# Designing a minibinder against a Roseovarius antitoxin

Target, a Roseovarius antitoxin or possibly one domain of it: MPIDLTPVPEISTDHFRSHLRDYLDLVRGGEERFLITRRGRAMAGLVPAHEARACWRVARSSEAYAEWKVLHRLNEERDLRRRVMEEAEAARRKEFEERG

Starting minibinder: MRFGVIVVPESEENIELLEELVQKLLDMIERAEDNGRSEEEVEEAFEKVNEASARGDREALEEILKSI

Predicted starting complex, target first:
């Protein structure tokens, strides 16, 4: 499976401000990213630190970008395979519990 | 994205600092968008916060909070 292209959820600046800590906690948990909008325009993204560190490495070197793209793709394929295996294990455990 | 990203740090202590910083960043965004003020000031603030947050630098986050 190539890189997941699911659109990033959008939240307004007003909504973000009203629930600020909740959104920060969701992103820290590693499962969510958000695009913060105002008047229909994307103002900023909300991302966890480990993704920001990966992106900054690429932005610092255009020559490293091609290498990063290849490595990133391979890492995403490896991570996807691992998640598929983890999901299959979880599903098998859930089925056992239901019969159990 | 007009101004970049808000980087969420991993530690609870740094998230508390970031919460206050984000309030100020959102205020800066609103002023820049509504009044046509310098986007460079907003971009500079985002860069400083993002670098400190990404490396988990609590002291840097505290210093930035005092300056913006």
């Amino acid at each position: 499976m190539p890189i997941d292209l699911t659109p990033v959820p959008e939240i307004s600046t007003d909504h973000f401000r009203s629930h600020l800590r909740d959104y920060l906690d969701l992103v820290r948990g590693g499962e969510e990213r958000f695009l913060i909008t105002r008047r229909g325009r994307a103002m900023a993204g909300l991302v966890p630190a480990h993704e920001a560190r990966a992106c900054w490495r690429v932005a610092r070197s255009s020559e490293a970008y091609a290498e990063w793209k290849v490595l990133h793709r391979l890492n995403e394929e490896r991570d996807l395979r691992r998640r598929v295996m983890e999901e299959a294990e979880a599903a098998r455990r859930k089925e056992f519990e239901e019969r159990g | 994205m007009r101004f970049g990203v808000i980087v969420v740090p991993e530690s609870e202590e740094n998230i508390e600092l970031l919460e206050e910083l984000v309030q100020k960043l959102l205020d800066m965004i609103e002023r820049a968008e509504d009044n046509g003020r310098s986007e460079e000031e907003v971009e500079e603030a985002f860069e400083k916060v993002n670098e400190a947050s990404a490396r988990g630098d609590r002291e840097a986050l505290e210093e930035i909070l005092k300056s913006i």

All structures and binding effects described here come from prediction, not measurement.

## Mutant 1

Would you expect glutamine in place of the binder's Glu12 to help it engage the target?

Prediction: No, engagement seems unaffected, so the starting design remains the reference, the best so far. Glu12, in a loop, forms salt bridges with the target's Arg21 and Arg28. Neutral glutamine hydrogen-bonds to Arg21 instead, suggesting that the charge is dispensable.

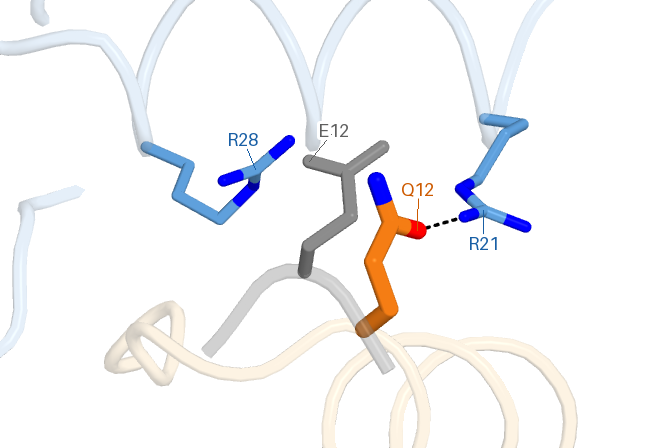
Glutamine in place of Glu12 near the target's Arg21 and Arg28, with the old side chain gray, the new one orange and target residues blue. The close-ups each come from a single predicted structure, whose polar contacts are dashed; the text goes by what most predictions agree on, which may be fewer bonds.

## Mutant 2

Is the mutant with glutamate in place of the binder's Val5 the better binder?

Prediction: No, much worse. Val5 lies in the binder's strand, against the target's Gly45 and Val47, and the mutant cannot be placed reliably on the target. A carboxylate probably pays too much to shed its water in this nonpolar spot.

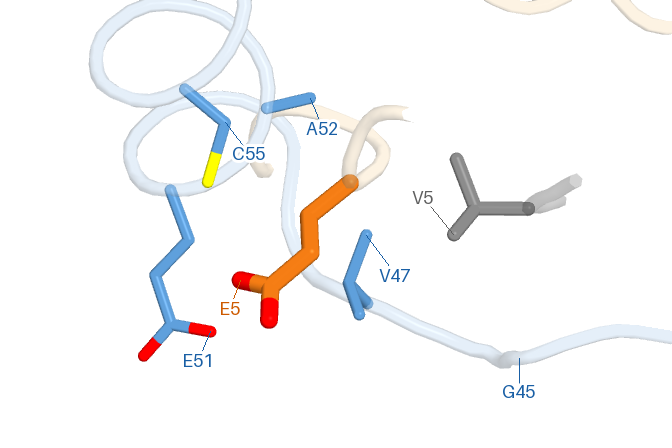
Glutamate in place of Val5, overlaid on the reference pose beside the target's Gly45, Val47 and Ala52.

## Mutant 3

Say we give the binder aspartate in place of Ile15 and tyrosine in place of Asp27. Does binding gain, lose or hold?

Prediction: No real change. In the first helix, Ile15 rests against the target's Arg21, Leu24 and Arg28. Aspartate trades that packing for a salt bridge with Arg28, while approaching the target's like-charged Asp25. Tyrosine gives up Asp27's salt bridge to the target's Arg17. New hydrogen bonds from the binder's loop backbone to Arg28 may help offset the losses.

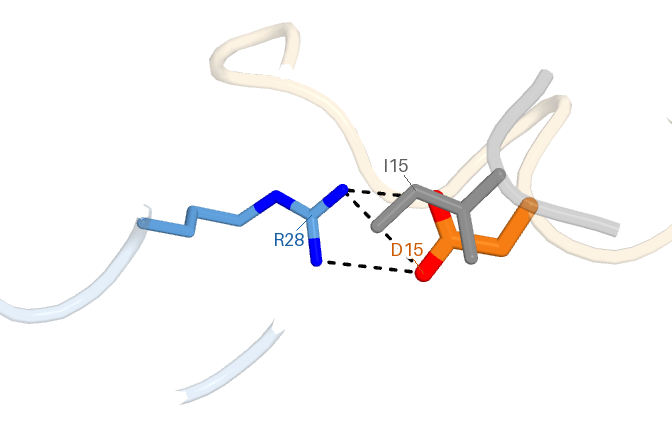
Aspartate in place of Ile15 near the target's Arg28, with the reference overlaid on the mutant's pose.

## Mutant 4

Is binding preserved, improved or reduced with asparagine in place of the binder's Val8 and lysine in place of its Glu51?

Prediction: Greatly reduced. Val8 ends the strand, nestling among the target's Leu24, Val27, Arg28 and Leu46 while its backbone pairs with Val47 and Ala49. Glu51, in the second helix, touches the target's Trp56. The mutant has no dependable pose. Polar asparagine in a greasy pocket is the likelier culprit, though neither mutation is tested alone.

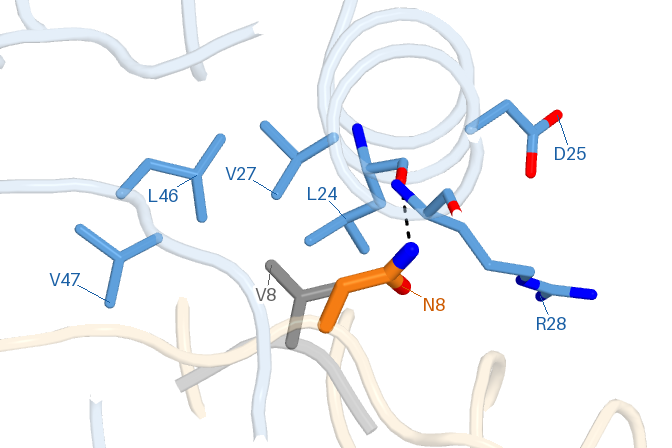
Asparagine in place of Val8 among the target's Leu24, Val27, Arg28 and Leu46.

## Mutant 5

Could isoleucine in place of the binder's Met1, with glutamate in place of its Leu26, give the target a stronger partner?

Prediction: No, a far weaker one. Met1 lies against the target's Leu35 and Ala44, and Leu26, in the first helix, covers the target's Thr13, Phe16 and Arg17. How the mutant would sit is uncertain. Isoleucine stays hydrophobic, so suspicion falls mainly on burying a charge beside Phe16.

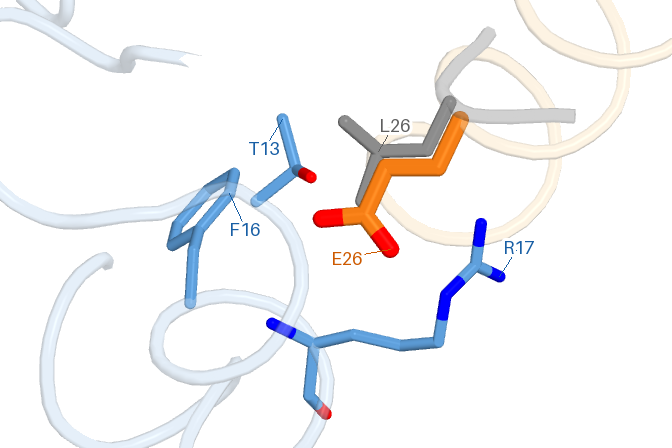
Glutamate in place of Leu26, overlaid on the reference pose beside the target's Thr13, Phe16 and Arg17.

## Mutant 6

Is the binder likely to gain or lose affinity with aspartate in place of Glu19 and phenylalanine in place of Asp27?

Prediction: Likely to lose a great deal. Glu19, in the first helix, lies along the target's Leu20, Arg21 and Leu24 and pairs with Arg21's charge. Shorter aspartate reaches only Leu20. Phenylalanine merely grazes the target's Arg17, which loses its salt bridge from Asp27 and its hydrogen bond from the binder's Gln23. Mutant 3 tolerates losing Asp27, so the combined losses may be what matters.

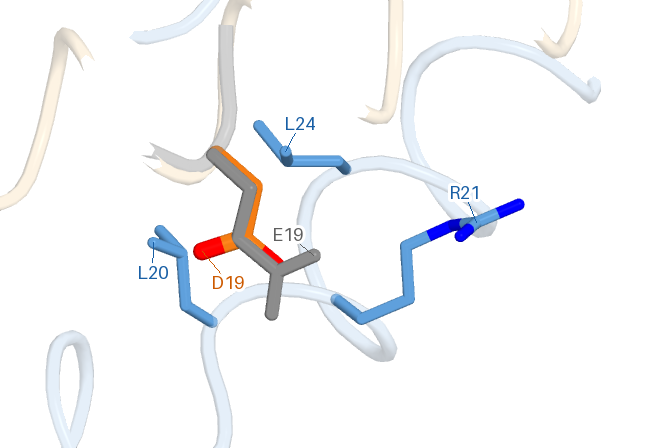
Aspartate in place of Glu19 near the target's Leu20, Arg21 and Leu24, with the reference overlaid on the mutant's pose.

## Mutant 7

Would you expect valine in place of the binder's Phe3 and aspartate in place of its Phe46 to help engagement?

Prediction: No, they should hinder it severely. Phe3, just before the strand, contacts the target's Met43 through packing and backbone hydrogen bonding. Phe46, in the second helix, meets the target's Ala44. No convincing pose emerges for the mutant. Removing these rings plausibly strips away nonpolar surface and may unsettle the binder's own core.

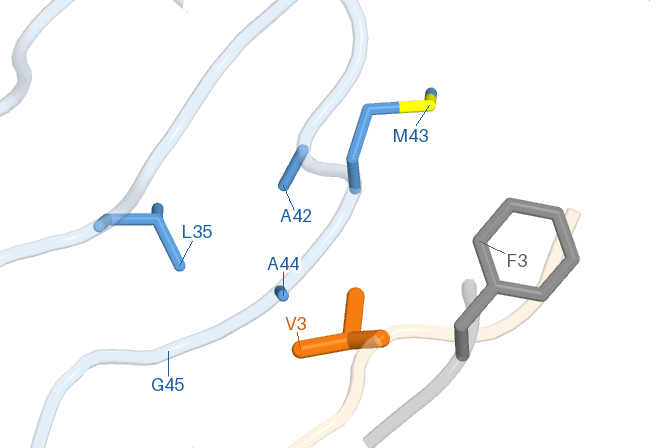
Valine in place of Phe3, overlaid on the reference pose beside the target's Leu35 and Ala42 through Gly45.

## Mutant 8

Does arginine in place of the binder's Gln23 make a better binder?

Prediction: No, a comparable one. Gln23, in the first helix, hydrogen-bonds to the target's Arg17 and leans on its Leu20. Arginine keeps the Leu20 contact and bonds to Arg17's backbone. Its long stem apparently does a similar job, despite the positive charge.

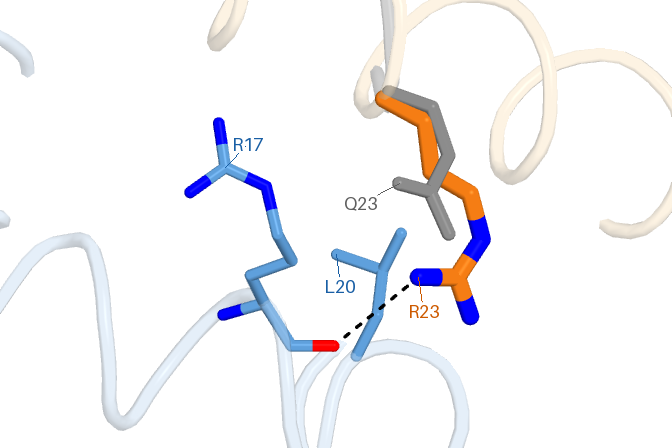
Arginine in place of Gln23 beside the target's Arg17 and Leu20.

## Mutant 9

Say we engineer glutamine in place of the binder's Ile29. Does binding gain, lose or hold?

Prediction: A loss. Ile29, in the first helix, presses against the target's Met43, whereas glutamine finds no lasting partner. The binder's Met1 also leaves the target's Leu35 and Ala44, and its Arg2 loses backbone pairing with Ala42. A hydrophobic side chain here seems to steady this end of the interface.

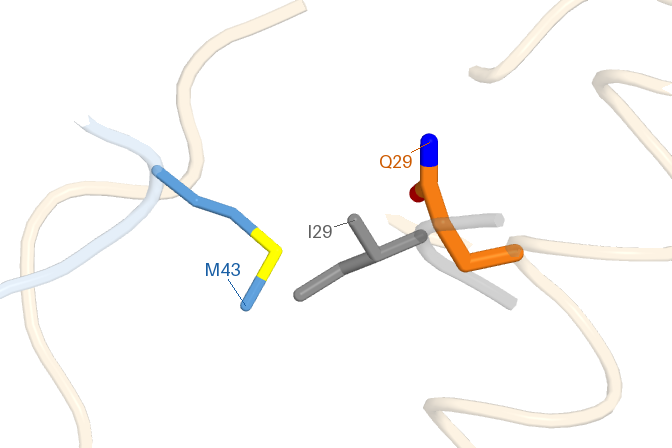
Glutamine in place of Ile29 near the target's Met43.

## Mutant 10

Is binding preserved, improved or reduced with phenylalanine in place of the binder's Gly4 and glycine in place of its Gln23?

Prediction: Preserved. In the strand, Gly4 pairs its backbone with the target's Gly45, and Phe4 extends that pairing to Met43. Gly23, however, has almost no contact with the target's Arg17 and Leu20, and glycine tends to loosen helices. A gain and a loss may be cancelling. Neither mutation is carried forward from this mutant.

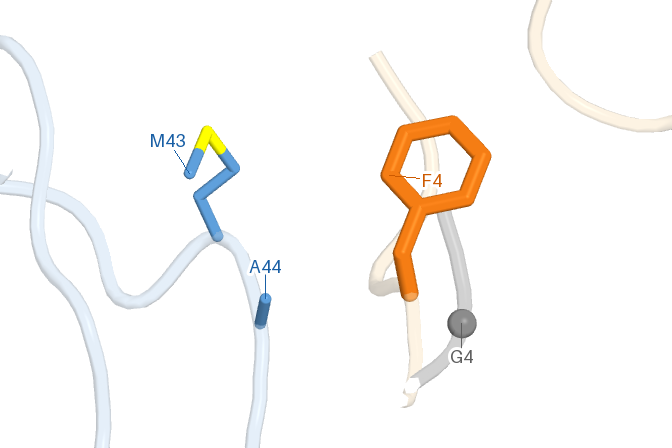
Phenylalanine in place of Gly4 near the target's Met43 and Ala44.

## Mutant 11

Could serine in place of the binder's Val7, with aspartate in place of its Glu19, give the target a stronger partner?

Prediction: No, an equivalent one. Val7, in the strand, touches the target's Ala49 and Ala52, while serine keeps only Ala49. Asp19 again retains the target's Leu20 but loses Arg21 and Leu24. The contacts do not explain this tolerance, but it suggests that Asp19 alone cannot account for mutant 6.

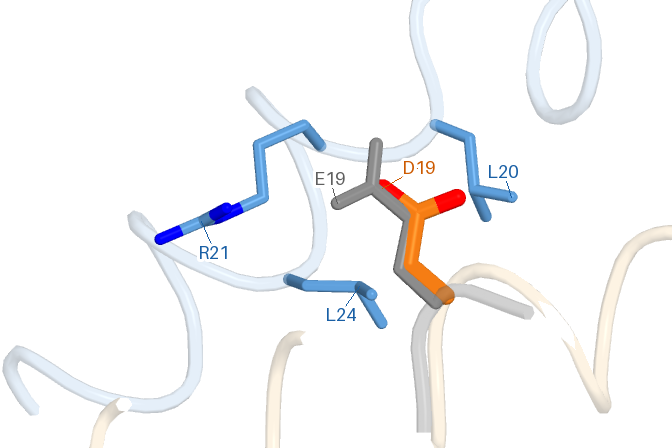
Aspartate in place of Glu19 near the target's Leu20, Arg21 and Leu24.

## Mutant 12

Is the binder likely to gain or lose affinity with only phenylalanine in place of Gly4?

Prediction: Likely to gain, and this mutant becomes the reference. Backbone pairing again extends from the target's Gly45 to Met43. The binder's Phe3 settles against the target's Leu35, Ala42 and Ala44, while its Met1 and Arg2 give up contacts there. The new ring makes no packing contact with the target, so it probably works by firming up the strand, which flexible glycine does poorly. By comparison, Gly23 appears to mask this benefit in mutant 10.

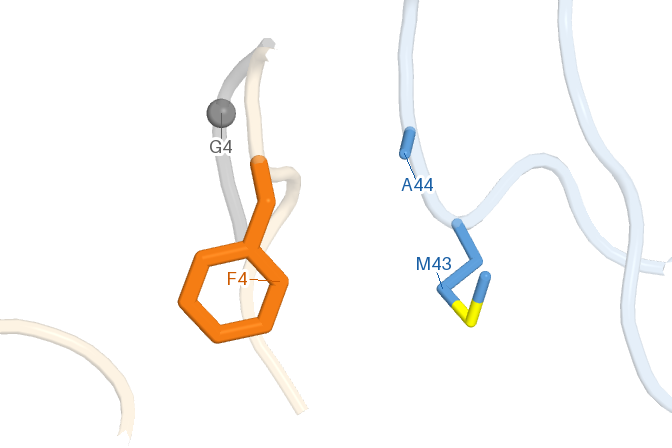
Phenylalanine in place of Gly4 beside the target's Met43 and Ala44.

## Mutant 13

Would you expect tryptophan in place of the binder's Leu26 to help engagement?

Prediction: No, engagement seems unaffected. Tryptophan keeps leucine's contacts with the target's Thr13, Phe16 and Arg17 and also reaches Ile36, Met43 and Ala44. The site evidently has room for a large hydrophobic group, but a wider footprint brings no predicted advantage, so Leu26 stays.

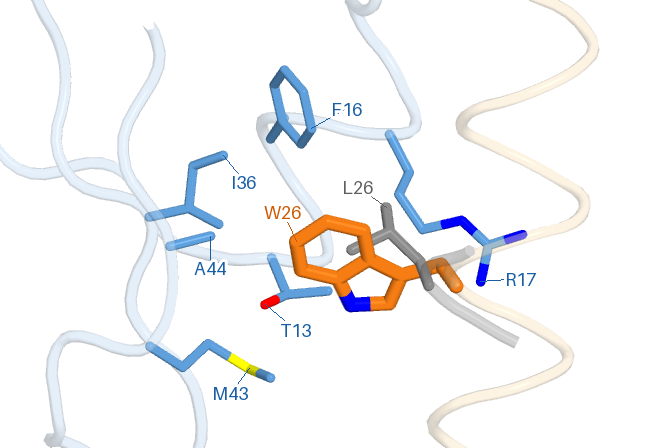
Tryptophan in place of Leu26 among the target's Thr13, Phe16, Arg17, Ile36, Met43 and Ala44.

## Mutant 14

Is the mutant with serine in place of the binder's Met1 and alanine in place of its Glu43 the better binder?

Prediction: Yes, better, and both mutations join the reference. Neither position, at the chain's start or in the second helix, touches the target consistently before or after, so contacts offer no explanation. Alanine favors helices and might stabilize the binder, but the two effects cannot be separated.

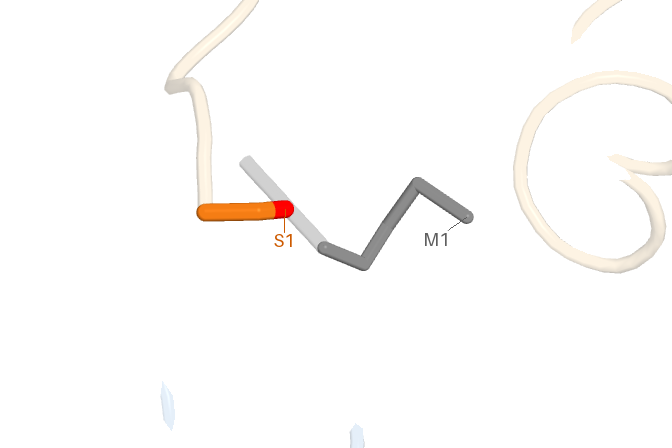
Serine in place of Met1, with no target residue close enough to be drawn.

## Mutant 15

Say we engineer aspartate in place of the binder's Glu10. Does binding gain, lose or hold?

Prediction: No real change, so Glu10 stays. This loop residue touches the target's Ala49, hydrogen-bonds through its backbone to Arg28 and forms a salt bridge with Arg53. Aspartate keeps only the salt bridge, which appears sufficient here.

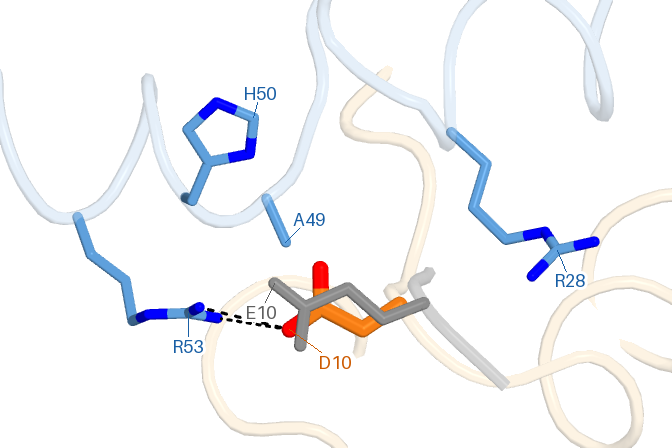
Aspartate in place of Glu10 near the target's Arg28, Ala49, His50 and Arg53.

## Mutant 16

Is binding preserved, improved or reduced with aspartate in place of the binder's Glu16 and methionine in place of its Gln23?

Prediction: Improved, and this mutant becomes the reference. Position 16, in the first helix, only brushes the target's Arg21 with either acid. Met23 exchanges the hydrogen bond to the target's Arg17 for packing against it, and keeps Leu20. Elsewhere, the binder's Val5 gains contact with the target's Val47, and its Asp34 pairs with Arg38. Methionine plausibly suits the nonpolar surface of Leu20 and Arg17's stem, though neither mutation is tested alone.

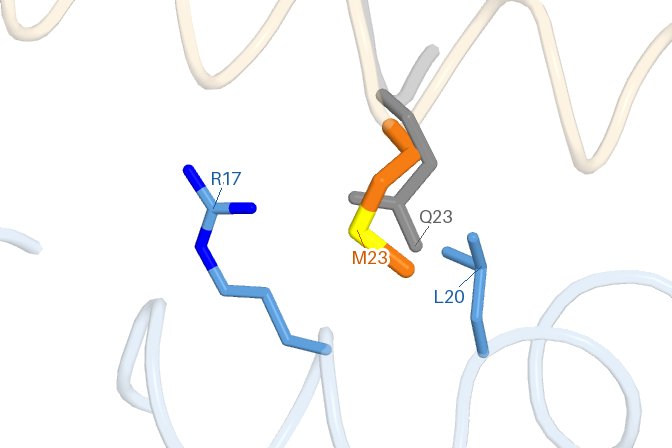
Methionine in place of Gln23 beside the target's Arg17 and Leu20.

## Mutant 17

Could aspartate in place of each of the binder's Glu10 and Glu30 give the target a stronger partner?

Prediction: No, a weaker one. Asp10 keeps the salt bridge to the target's Arg53 but loses the backbone bond to Arg28. In the first helix, Glu30 pairs with the target's Arg17 and lies along Arg38, whereas Asp30 forms salt bridges with both. The binder's Val5 slips off the target's Val47. Since Asp10 is tolerated in an earlier reference, shortening Glu30 is the likelier cause, despite the added charge pairing.

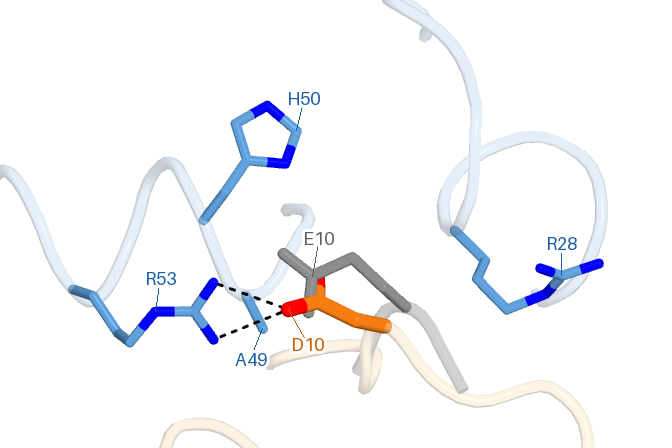
Aspartate in place of Glu10 near the target's Arg28, Ala49, His50 and Arg53.

## Mutant 18

Is the binder likely to gain or lose affinity with arginine in place of Glu10 and aspartate in place of Glu19?

Prediction: Likely to lose. Arg10 keeps the backbone bond to the target's Arg28 but cannot pair with the like-charged Arg53. Asp19 again loses the target's Arg21 and Leu24, and the binder's Val5 leaves the target's Val47. Mutant 11 tolerates Asp19, so the charge reversal, or the combination, is probably responsible.

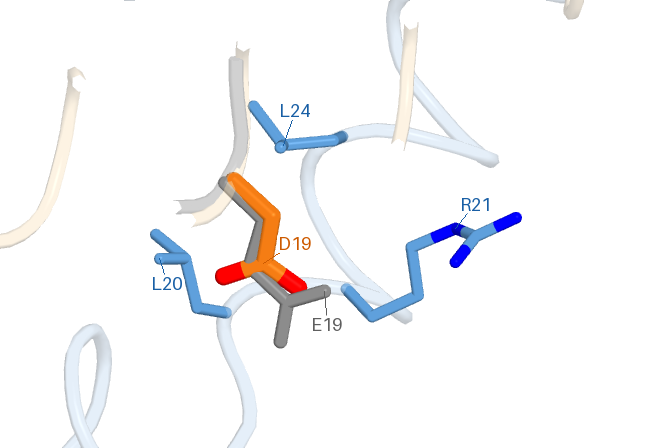
Aspartate in place of Glu19 near the target's Leu20, Arg21 and Leu24.

## The final design

The best design is mutant 16, which differs from the start by Ser1, Phe4, Asp16, Met23 and Ala43. It is predicted to bind far better, with a confidently modelled interface.

Final sequence: SRFFVIVVPESEENIDLLEELVMKLLDMIERAEDNGRSEEEVAEAFEKVNEASARGDREALEEILKSI

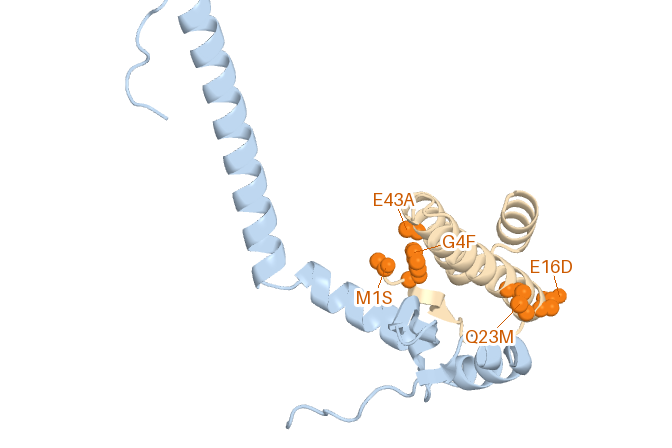
The final complex, with the target pale blue, the binder pale orange and side chains that differ from the start as orange spheres.

## What this target wants

The predictions favor a binder strand, positions 4 to 8, whose backbone pairs with the target from Met43 to Ala49. Phenylalanine does better than glycine at position 4. Alongside it, the favored design keeps Phe3 against the target's Leu35 and Ala42 through Gly45, Val5 against Val47, and Val8 in the pocket of Leu24, Val27 and Leu46.

On the binder's first helix, they favor hydrophobic side chains: Val22, Met23 and Leu26 over the target's Phe16, Arg17 and Leu20, and Ile29 against Met43. Extra bulk at position 26 brings no predicted gain.

Around this core, the binder's acids meet the target's arginines: Glu10 with Arg53, Glu12 with Arg28, Glu19 with Arg21, Asp27 and Glu30 with Arg17, and Glu33 and Asp34 with Arg38. Some of these salt bridges can be spared, but losing them on opposite sides of the same helix patch, or in the loop and helix together, looks risky.

The clearest changes to avoid are a charge at binder position 5 and a polar residue at 29. Paired mutations also warn, less directly, against polarity at 8, a charge at 26, removing the rings at 3 and 46, glycine at 23, a shorter acid at 30 and a positive charge at 10.